Side-chain swaps in a nanobody against uridylate kinase

The target was uridylate kinase from a Euryarchaeota archaeon: MQDTIVIALGGSLLSSDESDKIDLWKIDFVNLIGSVLDSGMKIFIVVGGGKLARINISKAKKEGVDDEFKLDLIGIDATRENAREIIELFQNVQNLNKNVPQSIEEVSKSFENYDLTIMGGTVPGHTTDTVAIKLAKEIKSKLVVIATNVSHVYTGDPRKDRNATPIEKLSLKELGELSGVGKSIQPGSSFAVDPIGVSLAMDNNLPLVILNGHDVENLRKAIYGEPFKGTIVYGDD

The starting nanobody, numbered sequentially rather than by an antibody scheme: QVQLVESGGGLVQAEGSLRLSCLVSGDLFDLFAKGWYRQAPGKQREFVARIYFIGKTEYADSVRGRFTISKDNSKKTLYLQMGSLQPEDTAVYYCRLSSQDSYWGQGTQVTVSS

All structures and effects on binding here are a prediction model's presumably sensible guesses, and none was measured.

The first variant combined L31N in CDR1 with F53W in CDR2. L31 had rested on target L143 and P207, while F53 contacted target I5, K142 and L143 and made a backbone hydrogen bond with Y224. The result was a large predicted loss. W53 kept that bond, but N31 only grazed the target. Lost hydrophobic contact or the bulkier ring could have been responsible.

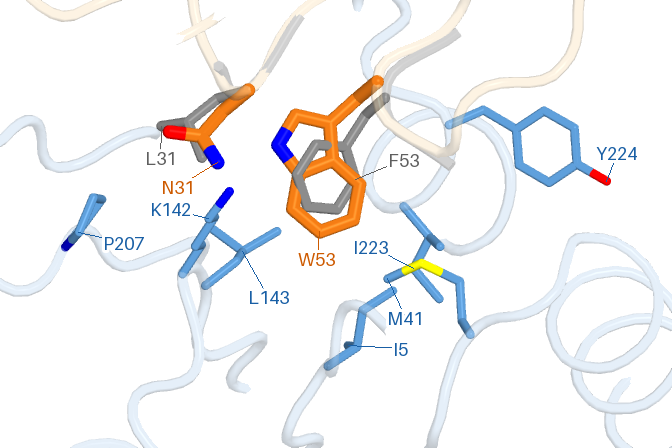
F53W and L31N, with old side chains gray, new ones orange, and target residues including L143 and P207 blue. In every panel, a dashed line is a polar contact in that particular model; the text follows the consensus of the predictions, so the two can differ.

Y52S in CDR2 came with Q100E in CDR3. Y52 had lain against target Y224 and E226, and Q100 had hydrogen-bonded to target E168 and the backbone of F228 and G230. This variant ranked far lower. It could not be placed reliably on the target, so contacts offered no explanation.

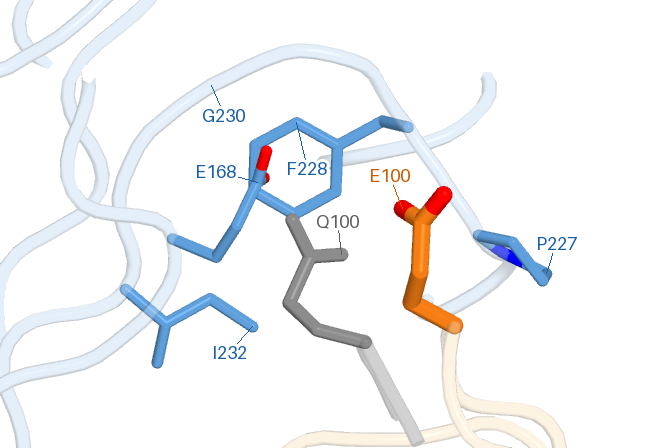
Q100E beside target E168, F228 and G230.

I54V shortened a CDR2 residue nestled among target V36, S39, M41, I223 and Y224. The swap was expected to reduce affinity. Valine lost the contact with V36 and a backbone hydrogen bond to S39, suggesting that it underfilled this mostly hydrophobic patch.

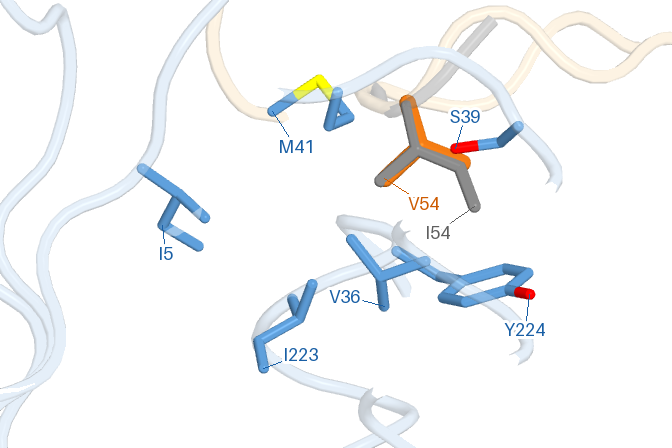
I54V among target V36, S39, M41 and Y224.

D27L and D101N removed acids from CDR1 and CDR3. D27 had sat near the like-charged target D237, whereas D101 formed a salt bridge with target K169. Predicted affinity hardly moved, and the parent sequence stayed. L27 reached target G235 and N101 had no lasting partner, so relief of repulsion may have offset the lost bridge.

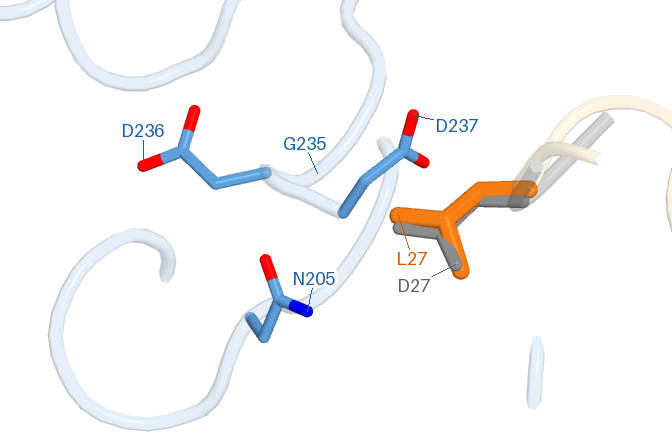
D27L near target G235 and D237.

F53R put a charged side chain where the ring had met target I5, K142 and L143. It ranked far higher and became the parent sequence. R53 lay along target L143 and Y224 and kept the backbone bond, while binder D30 gained a salt bridge with target K142. Arginine's flexible stem and polar tip may have suited this spot, though the contacts only partly explained so large a gain.

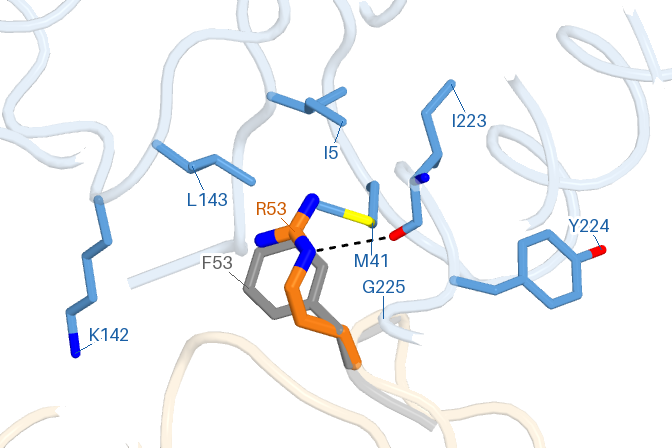
F53R with target K142, L143 and Y224.

Next came D27P and D30Y in CDR1, replacing the acid near target D237 and the one bridged to target K142. The pair was expected to enhance affinity and was carried forward. P27 settled against target Y234 and D237, and Y30 contacted target K142 and hydrogen-bonded to D3. The backbone of binder G26 also bonded to target D237. Less repulsion, a stiffer loop and tyrosine's reach could all have contributed.

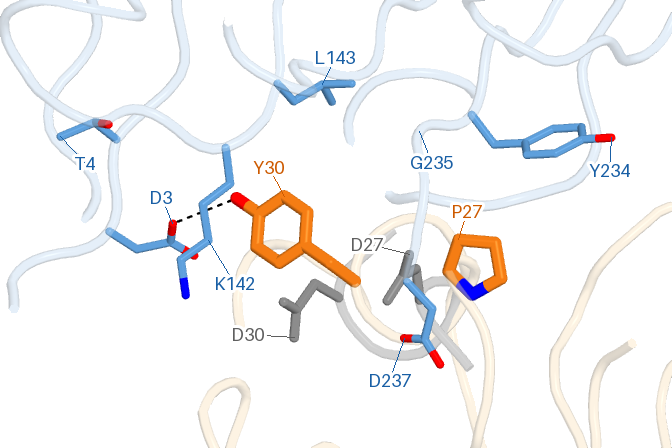
D30Y and D27P with target D3, K142, Y234 and D237.

Q100E was then tried alone. In this parent sequence, Q100 touched target P227 and bonded to the backbone of target F228. The ranking was essentially unchanged, and the swap was not kept. E100 sat near the like-charged target E168 at little apparent cost. That cast suspicion on Y52S in the earlier pair, although the background had changed.

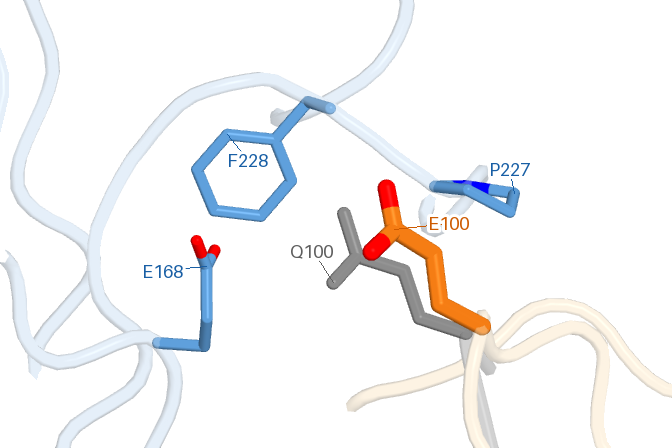
Q100E near target E168, P227 and F228.

S98N altered a CDR3 residue that only brushed target G225, E226 and P227. It ranked level with the parent sequence and was set aside. Asparagine made the same glancing contacts, so the position probably contributed little.

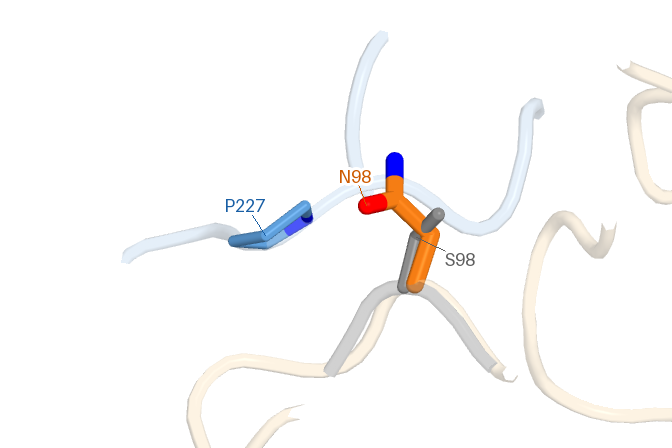
S98N beside target P227.

L28F in CDR1 was paired with D101V. L28 had leaned on target Y234, and D101 still bridged to target K169. A predicted gain made this the new parent sequence. F28 touched both Y234 and K169, V101 rested against K169, and binder S99 and Q100 gained hydrogen bonds to the target's E226 backbone and E168, respectively. Nonpolar contact with the lysine's long stem may have made up for the bridge.

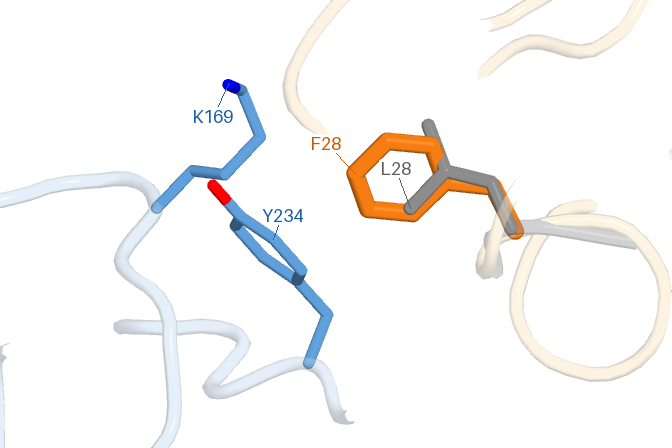
L28F with target K169 and Y234.

G26Y added a ring to the CDR1 glycine whose backbone bonded to target D237. Predicted affinity fell sharply. The bond disappeared, Y26 merely skimmed target Y234, and binder P27 and F28 both came off Y234. Glycine probably allowed a loop shape that tyrosine could not adopt.

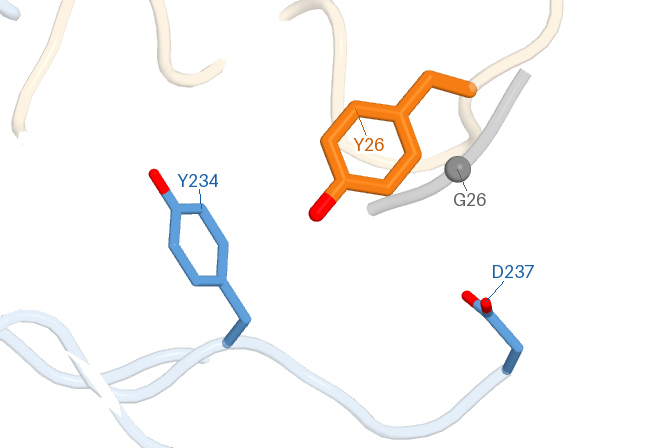
G26Y near target Y234 and D237.

F28V removed the binder ring lying against target K169 and Y234. It ranked lower. Valine found no stable contact, apparently being too short, which supported a role for phenylalanine in the earlier gain.

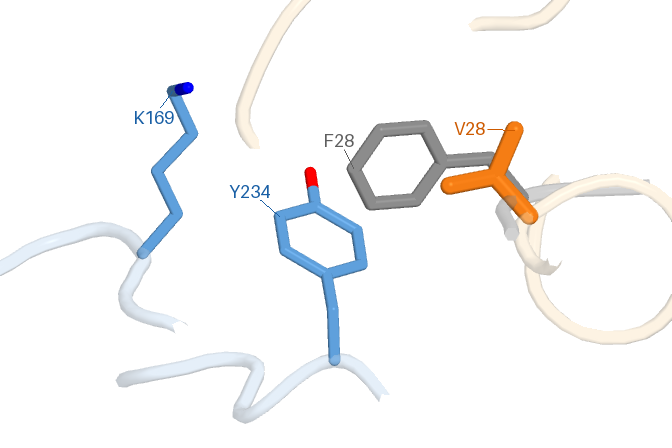
F28V with target K169 and Y234.

G26K and F28Y together changed the glycine bonded to target D237 and the ring against target K169 and Y234. They were expected to reduce affinity greatly. K26 had no consistent partner, Y28 kept only Y234, and binder P27 and Y30 lost contacts too. Replacing glycine was a plausible cause, as with G26Y, but the added hydroxyl could not be excluded.

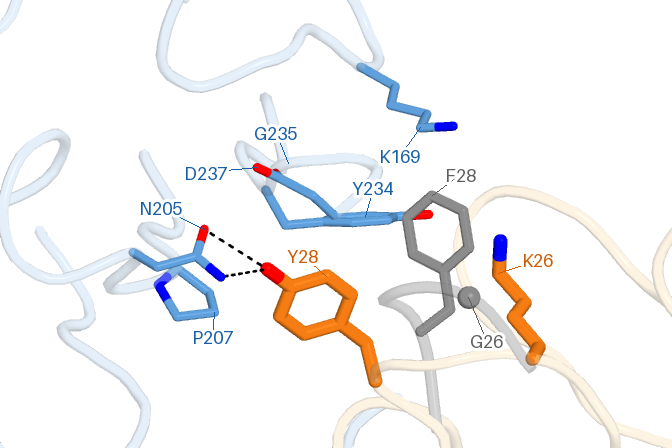
F28Y and G26K with target K169, Y234 and D237.

Y30N and Q100S shrank residues in separate loops. Y30 had engaged target D3 and K142, while Q100 reached target E168, F228, G230 and I232. A large predicted loss followed. N30 no longer held the target, and S100 retained only the hydrogen bond to E168. Both were probably too short, though their shares of the loss were unclear.

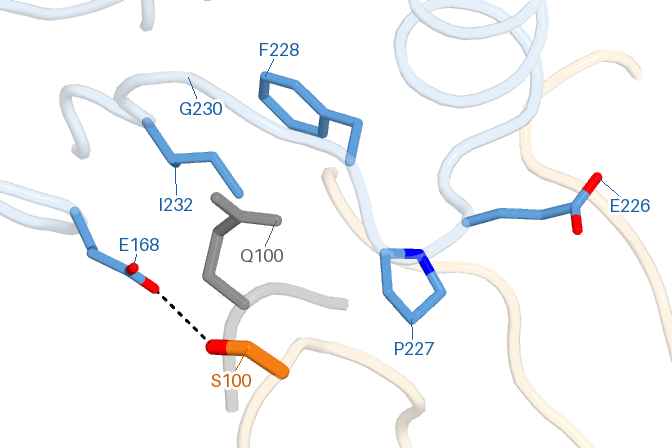
Q100S among target E168, F228, G230 and I232.

P27D restored the original aspartate where proline touched target Y234. This variant ranked far lower. D27 contacted target P207 and bonded to the G235 backbone, but again sat near target D237. Binder framework residue K76 lost its salt bridge to D237, and Y30 let go of target D3. Repulsion and a looser loop likely outweighed the new contacts.

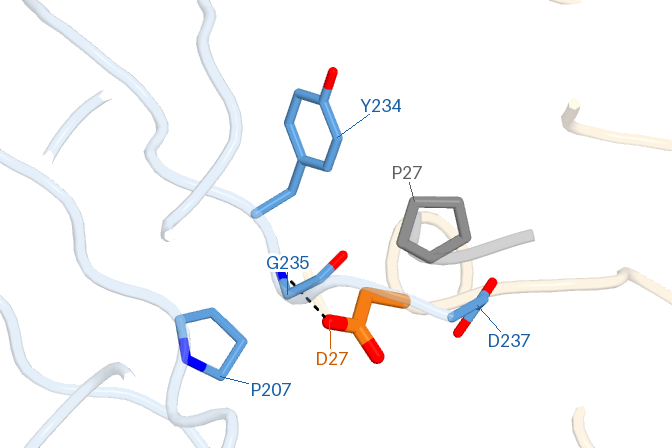
P27D with target P207, Y234, G235 and D237.

S99F and Q100F put rings into CDR3, where S99 had bonded to the target's E226 backbone and Q100 to target E168 and nearby backbone. The outcome was a predicted loss. Both rings met target F228, and F99 also reached P227 and I232, but the added surface apparently did not repay the missing hydrogen bonds.

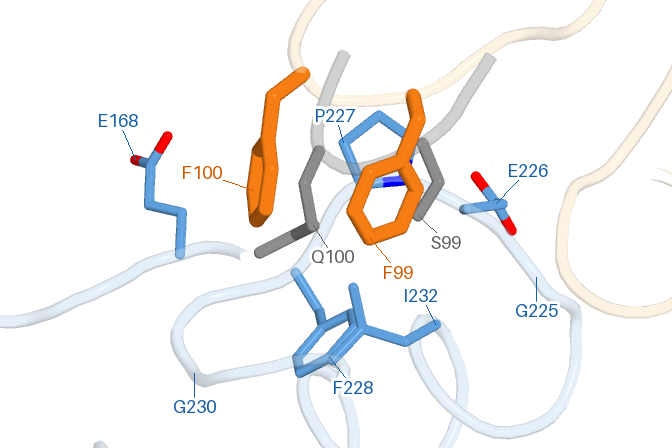
Q100F and S99F with target E168, P227, F228 and I232.

A33E in CDR1 accompanied I54L. A33 had shared a backbone hydrogen bond with target G225, and I54 sat against target S39, M41, I223 and Y224. Affinity was expected to drop steeply. E33 kept its bond and touched target P227, while L54 gained target V36 but lost I223 and the bond to S39. Leucine's different branching or an extra acid near an acidic target loop may have been the cause.

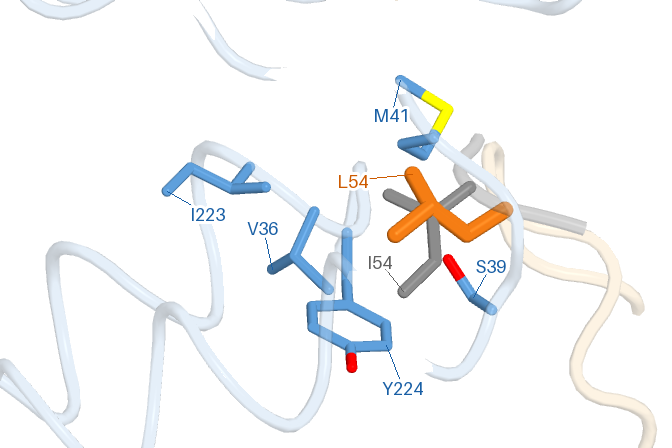
I54L among target V36, S39, I223 and Y224.

Y30D put aspartate back in place of the tyrosine contacting target D3 and K142. It ranked lower. D30 only grazed K142 without recovering its former salt bridge, and binder F28 and V101 lost target K169. Tyrosine's length and hydroxyl seemed better suited to a site with both an acid and a lysine.

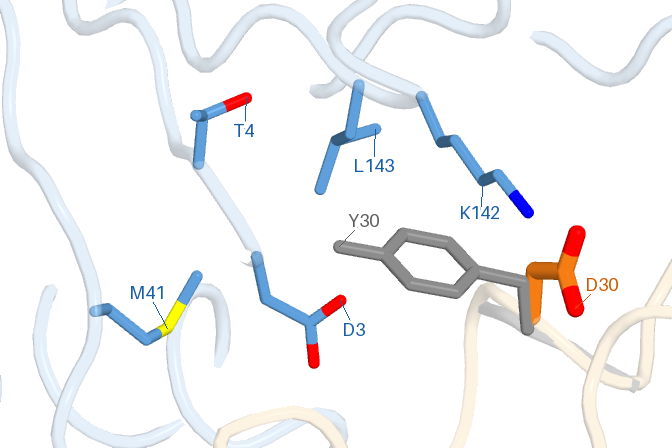
Y30D beside target D3 and K142.

The best design carried D27P, L28F, D30Y, F53R and D101V, had a confidently modelled interface, and ranked far higher than the start: QVQLVESGGGLVQAEGSLRLSCLVSGPFFYLFAKGWYRQAPGKQREFVARIYRIGKTEYADSVRGRFTISKDNSKKTLYLQMGSLQPEDTAVYYCRLSSQVSYWGQGTQVTVSS

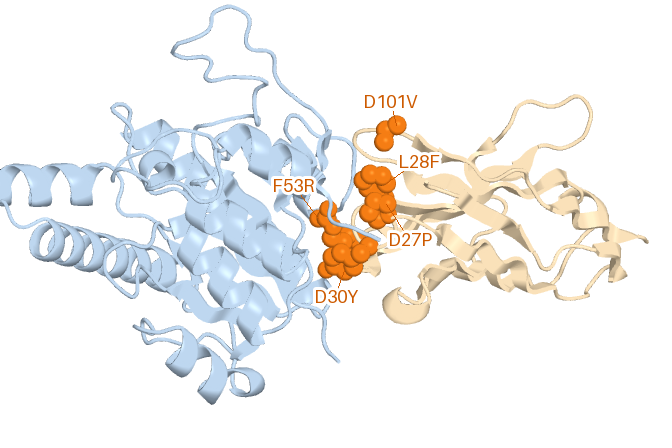
The final complex, with the target pale blue, the binder pale orange, and side chains that differ from the start as orange spheres.

In CDR2, the predictions favored arginine at 53, lying on target L143 and hydrogen-bonding to the backbone of A222 through Y224. They preferred isoleucine to valine at 54, against target M41 and I223. Binder Y52 also contacted target Y224, and A33 paired its backbone with target G225, though neither was swapped alone.

In CDR1, they favored glycine at 26 and proline at 27 near target Y234 and D237, phenylalanine at 28 against target K169 and Y234, and tyrosine at 30 for target D3 and K142. In CDR3, they favored the hydrogen-bonding pair S99 and Q100 by target E168 and the E226 to G230 loop, while valine at 101 served without a salt bridge. The things to avoid, by these predictions, were a large residue at 26, aspartate at 27 or 30, shorter side chains at 28 or 54, and paired aromatic rings at 99 and 100.